# A minibinder against a YceI-like domain

The starting design was a 69-residue minibinder with three helices, set against a lipid/polyisoprenoid-binding YceI-like domain-containing protein from Flavobacteriaceae.

Target sequence: MRRLLLAYFTLLCVLPSLHAQSISIIELEAEIQFLFVDDDVDGTLSNFKFSGAINLDDLANSDFSGSVAMETLDTDNWFRDRHLRSKKYFNNKVYPLLTFKSTSVSGTGSEFLIRGNLTIKGISRPVTFNFRKLPGKLQGTTQINTSQYDIMIHDDTSRNLVEVTITLPYTTL

Starting design: MPKPFEELSEEEKEKFDEGFKIFEKNRDKKYKGVPKEERKKENKKLIAKIKKAYMNGDFDKMIELMKEN

Computed backbone of the complex, before any changes:
Amino acid sequence: MRRLLLAYFTLLCVLPSLHAQSISIIELEAEIQFLFVDDDVDGTLSNFKFSGAINLDDLANSDFSGSVAMETLDTDNWFRDRHLRSKKYFNNKVYPLLTFKSTSVSGTGSEFLIRGNLTIKGISRPVTFNFRKLPGKLQGTTQINTSQYDIMIHDDTSRNLVEVTITLPYTTL
Amino acid sequence: MPKPFEELSEEEKEKFDEGFKIFEKNRDKKYKGVPKEERKKENKKLIAKIKKAYMNGDFDKMIELMKEN
């Protein structure tokens, strides 16, 4: 009797850990934050759409793909935002979406790398996000250079660095 | 309705680009060493005046305000 109860209790403690950790991204709560490093200008992008599928127990086979709308660019200065969206820079009229499509995921536990292609202004470049799992959300960071996308904010390409932080709140399925 | 930026003449686009550079330079100089959130708060009034001039179709006033110290 005692051995059967102990074995049953041990089996029950293992079974909950076998549950799939598929998640649903809460798109309306997703945050895409950026900093133009040299200019010390921060801002946000929104109208985030997730088009992937994530299983926290199987990151290697997960798809981290999505988009944000360039028209939502917000640096808390409307005429800077119109200037940045113009043909000279992000050219929002022709290229309304920034898109990312993951190609591989690697890493251990609560920290992992997501490699993929970021498309801005119709130009695709490989980027690597450093992601971590936080309570109820995933947070990723990367650095890009806008000159790689024909966006010359400064003629000196070293001044076109942008730090990006993506925060993806989720629910378990 | 104000003229869309893509419909600006080349002269108007050049004036806007110059005004934007002066605005950024003057703000950086004026608020050097001021915490970013406080700097944003202080700039909101001027940014709102610039928007009002644009919405009124007063391009020259908009540029004048962008160059304000």

The binder gathered around a target helix carrying W78 and F79. Its first helix laid F16, F20 and F23 against F79, while I50, K51, Y54, M62 and M66 from the other helices closed around the aromatic pair. At the edges, binder F5 rested on target R82, and binder K36, R39 and K40 formed salt bridges with the patch made by target D40 and D42.

Every structure and outcome described here was computed, and none was measured in a binding experiment. Each round mutated the best design so far and was judged against it.

## The first helix and the N-terminal loop

Round 1 tried E6S+F16N, which came out behind in the prediction. Binder F16 had covered target F79 and H83, whereas asparagine offered a hydrogen bond to R82, probably a poor exchange for an aromatic surface. In the binder's loop, S6 only grazed target K93. The mutations were not tested separately, and both were dropped.

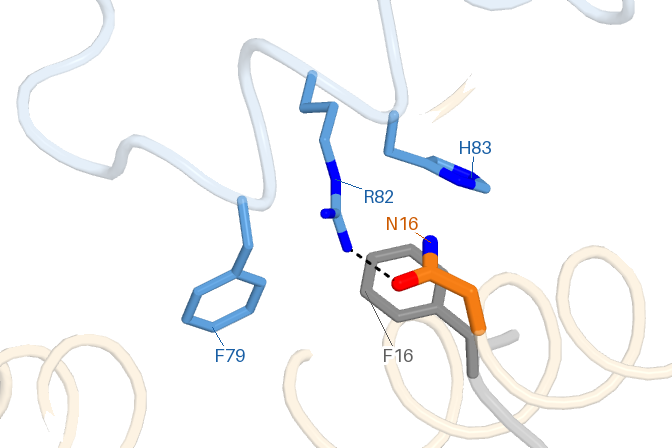
F16N beside target F79, R82 and H83, with the old side chain in gray, the new one in orange and target residues in blue. Here and below, any dashes link polar atoms that lie close in one sampled model; the text goes by what most predictions agree on, which may be fewer bonds.

With D17H+A53P in round 2, computed binding went up by a large margin. Binder D17 had hardly reached target H83 and K88, but histidine lay against H83 and hydrogen-bonded to both H83 and S86. Its ring can provide polar bonding and a flat contact surface together. Position 53, in the second helix, made no lasting target contact as either residue. Histidine was the likelier cause, although this round could not separate the two. Both were carried forward.

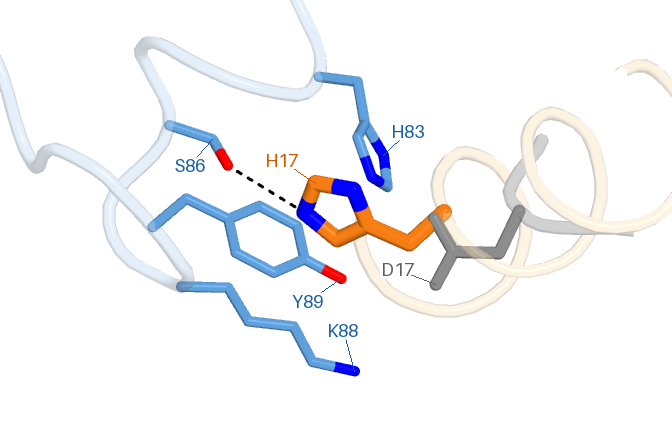
D17H with target H83, S86, K88 and Y89.

## The second helix

Predicted binding was improved by L46A in round 3, and the mutation was kept. Neither leucine nor alanine engaged the target, so direct contacts did not explain the gain. Binder E24 recovered a salt bridge to target R80 that had lapsed in round 2, while other contacts were lost, perhaps reflecting a small shift in how the helices sat.

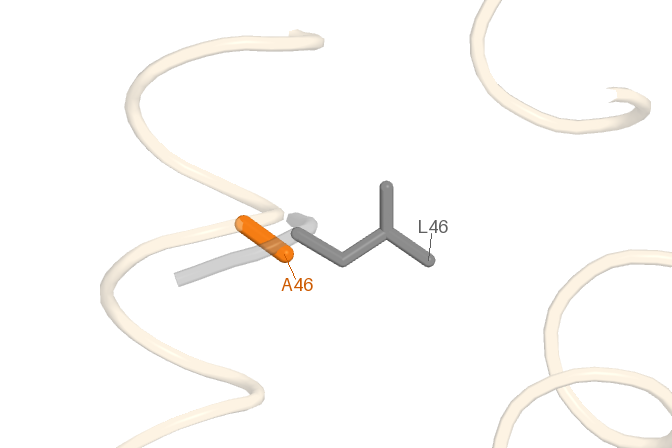
L46A, with no target residue near enough to be drawn.

Round 4 introduced I47M and fell behind in the prediction, so isoleucine stayed. Both side chains lay against target N77 and F79. The contacts gave no clear explanation, though the branched, less flexible isoleucine may have fitted the space more closely.

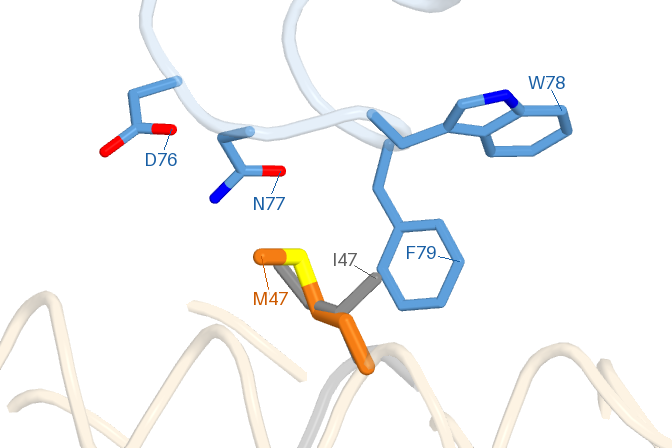
I47M with target D76, N77, W78 and F79.

## The surface around target F79

F20L, in round 5, sent computed binding sharply down and was discarded. Leucine reached the same target residues as phenylalanine, F79, R80 and H83, but binder F5 and F16 lost touch with target R82, and H17 lost its hydrogen bond to target S86. Hydrophobicity alone was apparently insufficient, and the broad ring may also have kept its neighbors in position.

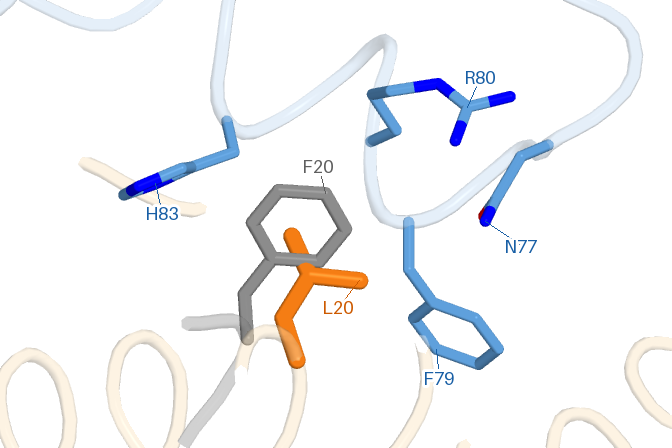
F20L with target N77, F79, R80 and H83.

In round 6, E14D+F16I greatly reduced predicted binding, and neither was retained. Binder F16 had spanned target F79, R82 and H83, while isoleucine held none of them. Position 14 gave up only a glancing contact with target K88. The missing ring was therefore the more plausible cause, consistent with round 1.

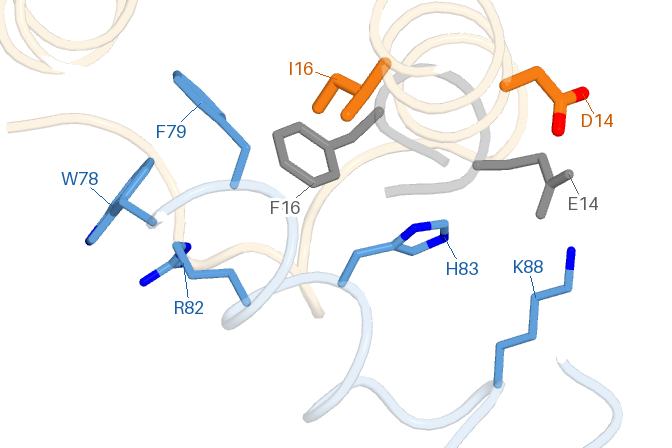
F16I and E14D with target W78, F79, R82, H83 and K88.

The pair G19A+I50A came out ahead in the prediction in round 7 and was adopted. Binder A19 brought a methyl group just within reach of target F79, and position 50 switched from F79 to W78 as it shrank. Binder E6 also gained a salt bridge to target R82 and a hydrogen bond to the backbone of K87. Alanine generally stabilizes a helix better than glycine, and less bulk at 50 may have let the target's rings settle in, but neither contribution was isolated.

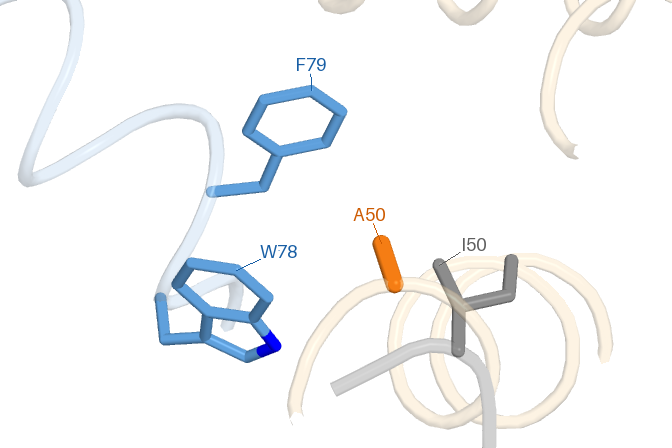
I50A with target W78 and F79.

Round 8 combined F5A+F16P, and computed binding dropped steeply. Binder A5 abandoned the contacts F5 had made with target R82 and S86, P16 merely brushed target F79, and E6 let go of target K87 and K93. Losing two rings, and placing a proline where it could disturb the first helix, offered ample possible reasons. Both phenylalanines stayed.

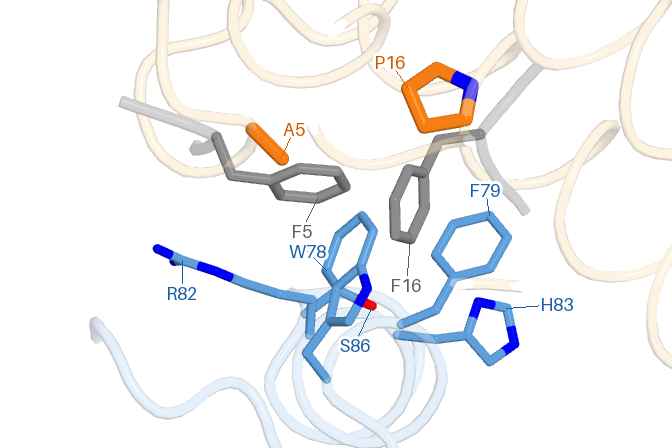
F16P and F5A with target W78, F79, R82, H83 and S86.

## The acidic rim and the edge near target N77

K40S left predicted binding essentially unchanged in round 9 and was not adopted. The binder's lysine had formed a salt bridge with target D42, whereas serine only skimmed target D76. That bridge seemed dispensable, perhaps because binder K36 also paired with D42.

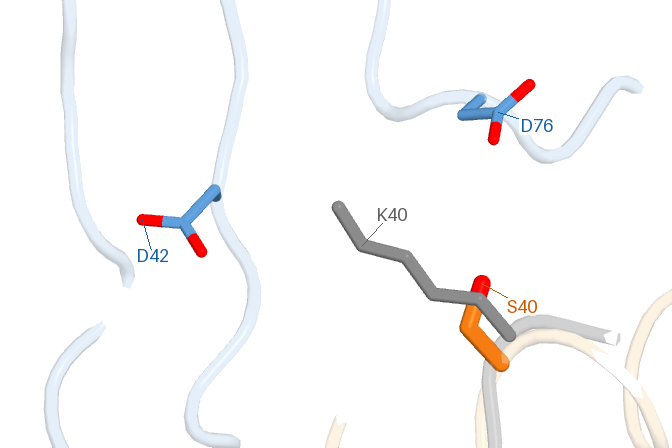
K40S with target D42 and D76.

Round 10 tested K44R, which came out about level in the prediction. Arginine preserved the lysine's salt bridge to target D76, suggesting that either positive side chain would serve. A new hydrogen bond from binder R39 to the backbone of target D40 brought no evident benefit, and K44 remained.

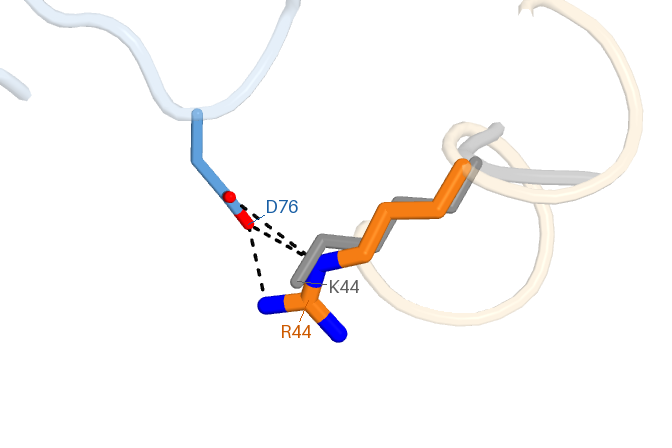
K44R with target D76.

Computed binding went down with F23Y+A50S in round 11, and the pair was set aside. Binder Y23 stayed against target F79 and added a hydrogen bond to N77, while S50 exchanged alanine's contact with W78 for faint ones with W78 and F79. Each mutation put a hydroxyl near the target's rings, where shedding water may have cost more than the new bond repaid.

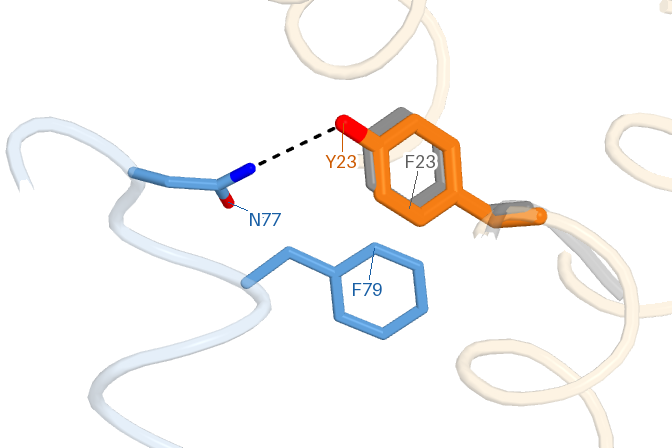
F23Y with target N77 and F79.

In round 12, K25E made no appreciable difference to predicted binding and was not kept. This position in the binder's first helix had no persistent target contact before or after, which probably explained its tolerance of a reversed charge.

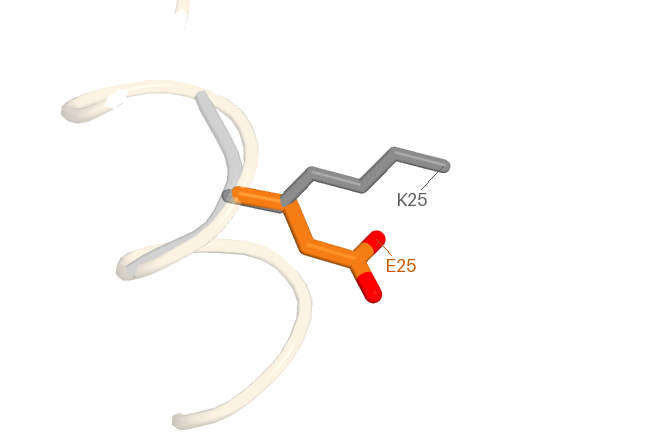
K25E, with no target residue within drawing range.

## The loop contacts and the surroundings of target W78

F5Y+R39K finished far behind in the prediction in round 13 and was dropped. Binder Y5 kept target S86 but lost R82, and neighboring E6 lost its links to target R82 and K87. Meanwhile, binder K39 failed to maintain the arginine's salt bridge to target D40. With separate edges of the interface disturbed together, the loss could not be assigned to either mutation.

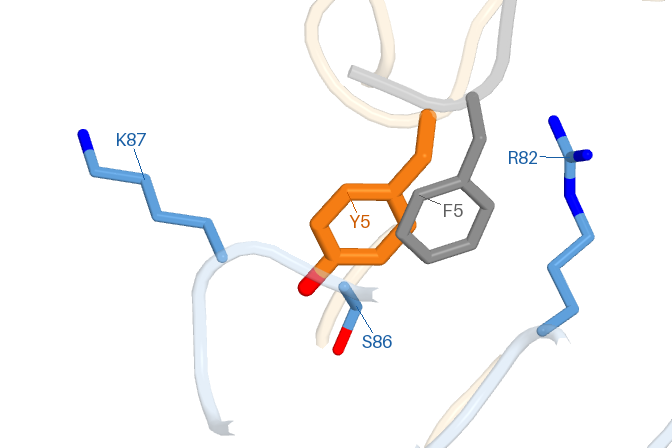
F5Y with target R82, S86 and K87.

Round 14 brought K44N+I47N and a large fall in computed binding, so neither went forward. Binder N44 replaced the salt bridge to target D76 with hydrogen bonds to that residue's backbone and to N77. Binder N47 bonded to target N77 and still touched F79, but lost isoleucine's nonpolar contact with W78, as did binder A50. The added hydrogen bonds apparently could not replace a charge pair and hydrophobic cover.

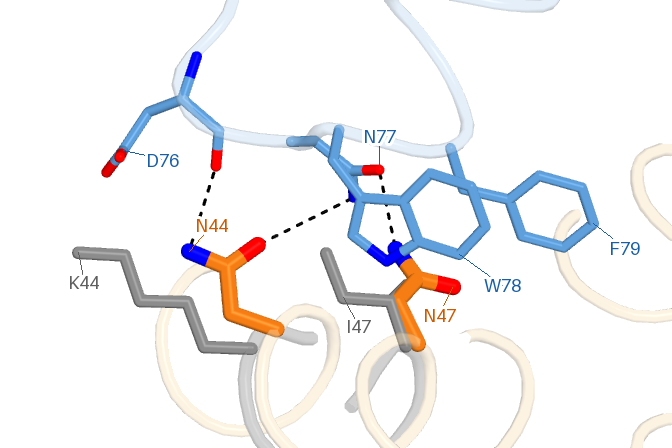
I47N and K44N with target D76, N77, W78 and F79.

Predicted binding was reduced by P35S+K51W in round 15, and the pair was rejected. Binder loop position 35 stayed clear of the target, and W51 lay against target W78 as lysine had. The contacts left the decline unexplained, although a looser loop or an awkwardly bulky ring could have contributed.

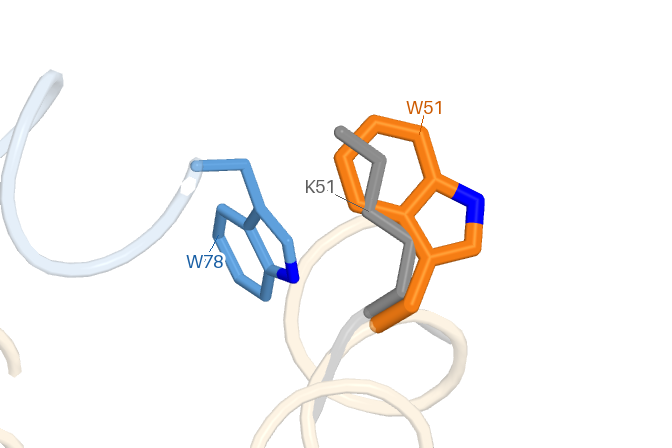
K51W with target W78.

With F5Q+Y54I, round 16 came out well behind in the prediction, and both were discarded. Binder Q5 hydrogen-bonded to target R82 in place of the ring's contacts with R82 and S86, while I54 still met target W78. Binder E6 again lost its hold on target K87. That had accompanied every replacement of F5, suggesting that the ring positioned the loop, though each came with a second mutation.

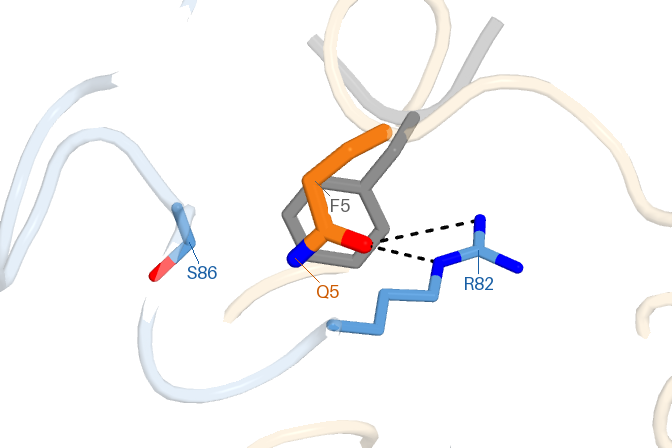
F5Q with target R82 and S86.

## The polar contacts of the first helix

In round 17, E24M lowered computed binding, and glutamate was retained. Methionine removed a like-charge encounter with target D39 but made only marginal contact with R80. Elsewhere, binder K21 lost a hydrogen bond to the backbone of target I153, and H17 slipped off target K88. These losses may have outweighed any relief from repulsion.

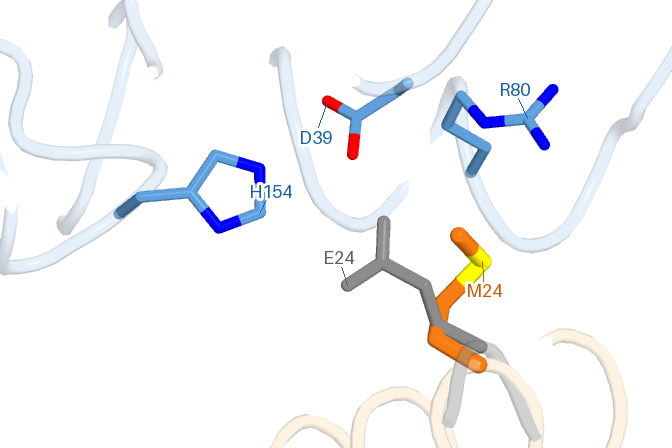
E24M with target D39, R80 and H154.

Round 18 applied H17D+K44R, and predicted binding was heavily reduced, so neither was kept. Binder D17 preserved a hydrogen bond to target H83 but lost the one to S86, along with the ring's contacts with H83, K88 and Y89. Binder R44 maintained the bridge to target D76. Because K44R alone had been neutral, the loss pointed to histidine's removal, supporting the reading of round 2.

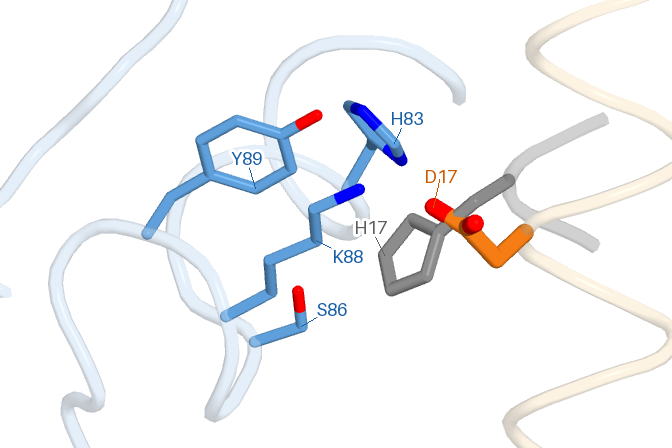
H17D with target H83, S86, K88 and Y89.

## What the target favors

The best design overall emerged from round 7 and carried D17H+G19A+L46A+I50A+A53P. It came out far ahead of the start in the prediction, with a confidently modelled interface.

Final design: MPKPFEELSEEEKEKFHEAFKIFEKNRDKKYKGVPKEERKKENKKAIAKAKKPYMNGDFDKMIELMKEN

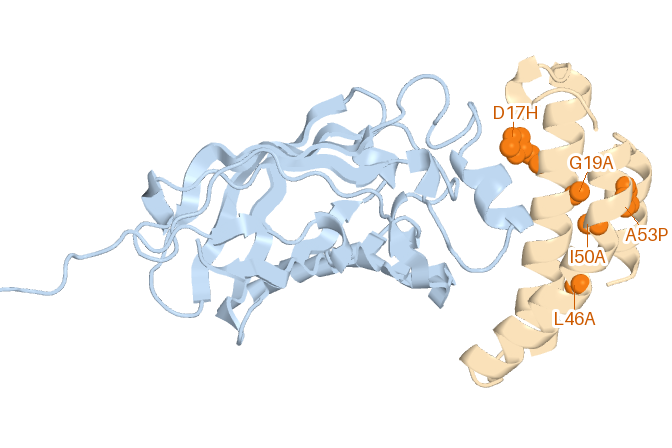
The whole final complex, with the target in pale blue, the binder in pale orange and side chains that differ from the start as orange spheres.

The predictions favored a close, largely nonpolar enclosure for target W78 and F79, extended along R82 and H83 by aromatic rings. On the binder, that meant phenylalanine at 20, isoleucine at 47 and histidine at 17, where ring contact and hydrogen bonding came together. Evidence from paired mutations also favored phenylalanine at 5, 16 and 23 and alanine at 19 and 50. Binder K51, Y54, M62 and M66 completed the enclosure, although the methionines were never varied.

At the rim, the predictions accepted lysine or arginine at binder position 44, opposite target D76, and preferred glutamate to methionine at 24, while the charges at 25 and 40 mattered little. The changes to avoid were shrinking the central rings, placing polar groups against target W78 and F79, and unsettling the binder's loop at F5 and E6. Designs that traded nonpolar contact for new hydrogen bonds repeatedly lost predicted binding.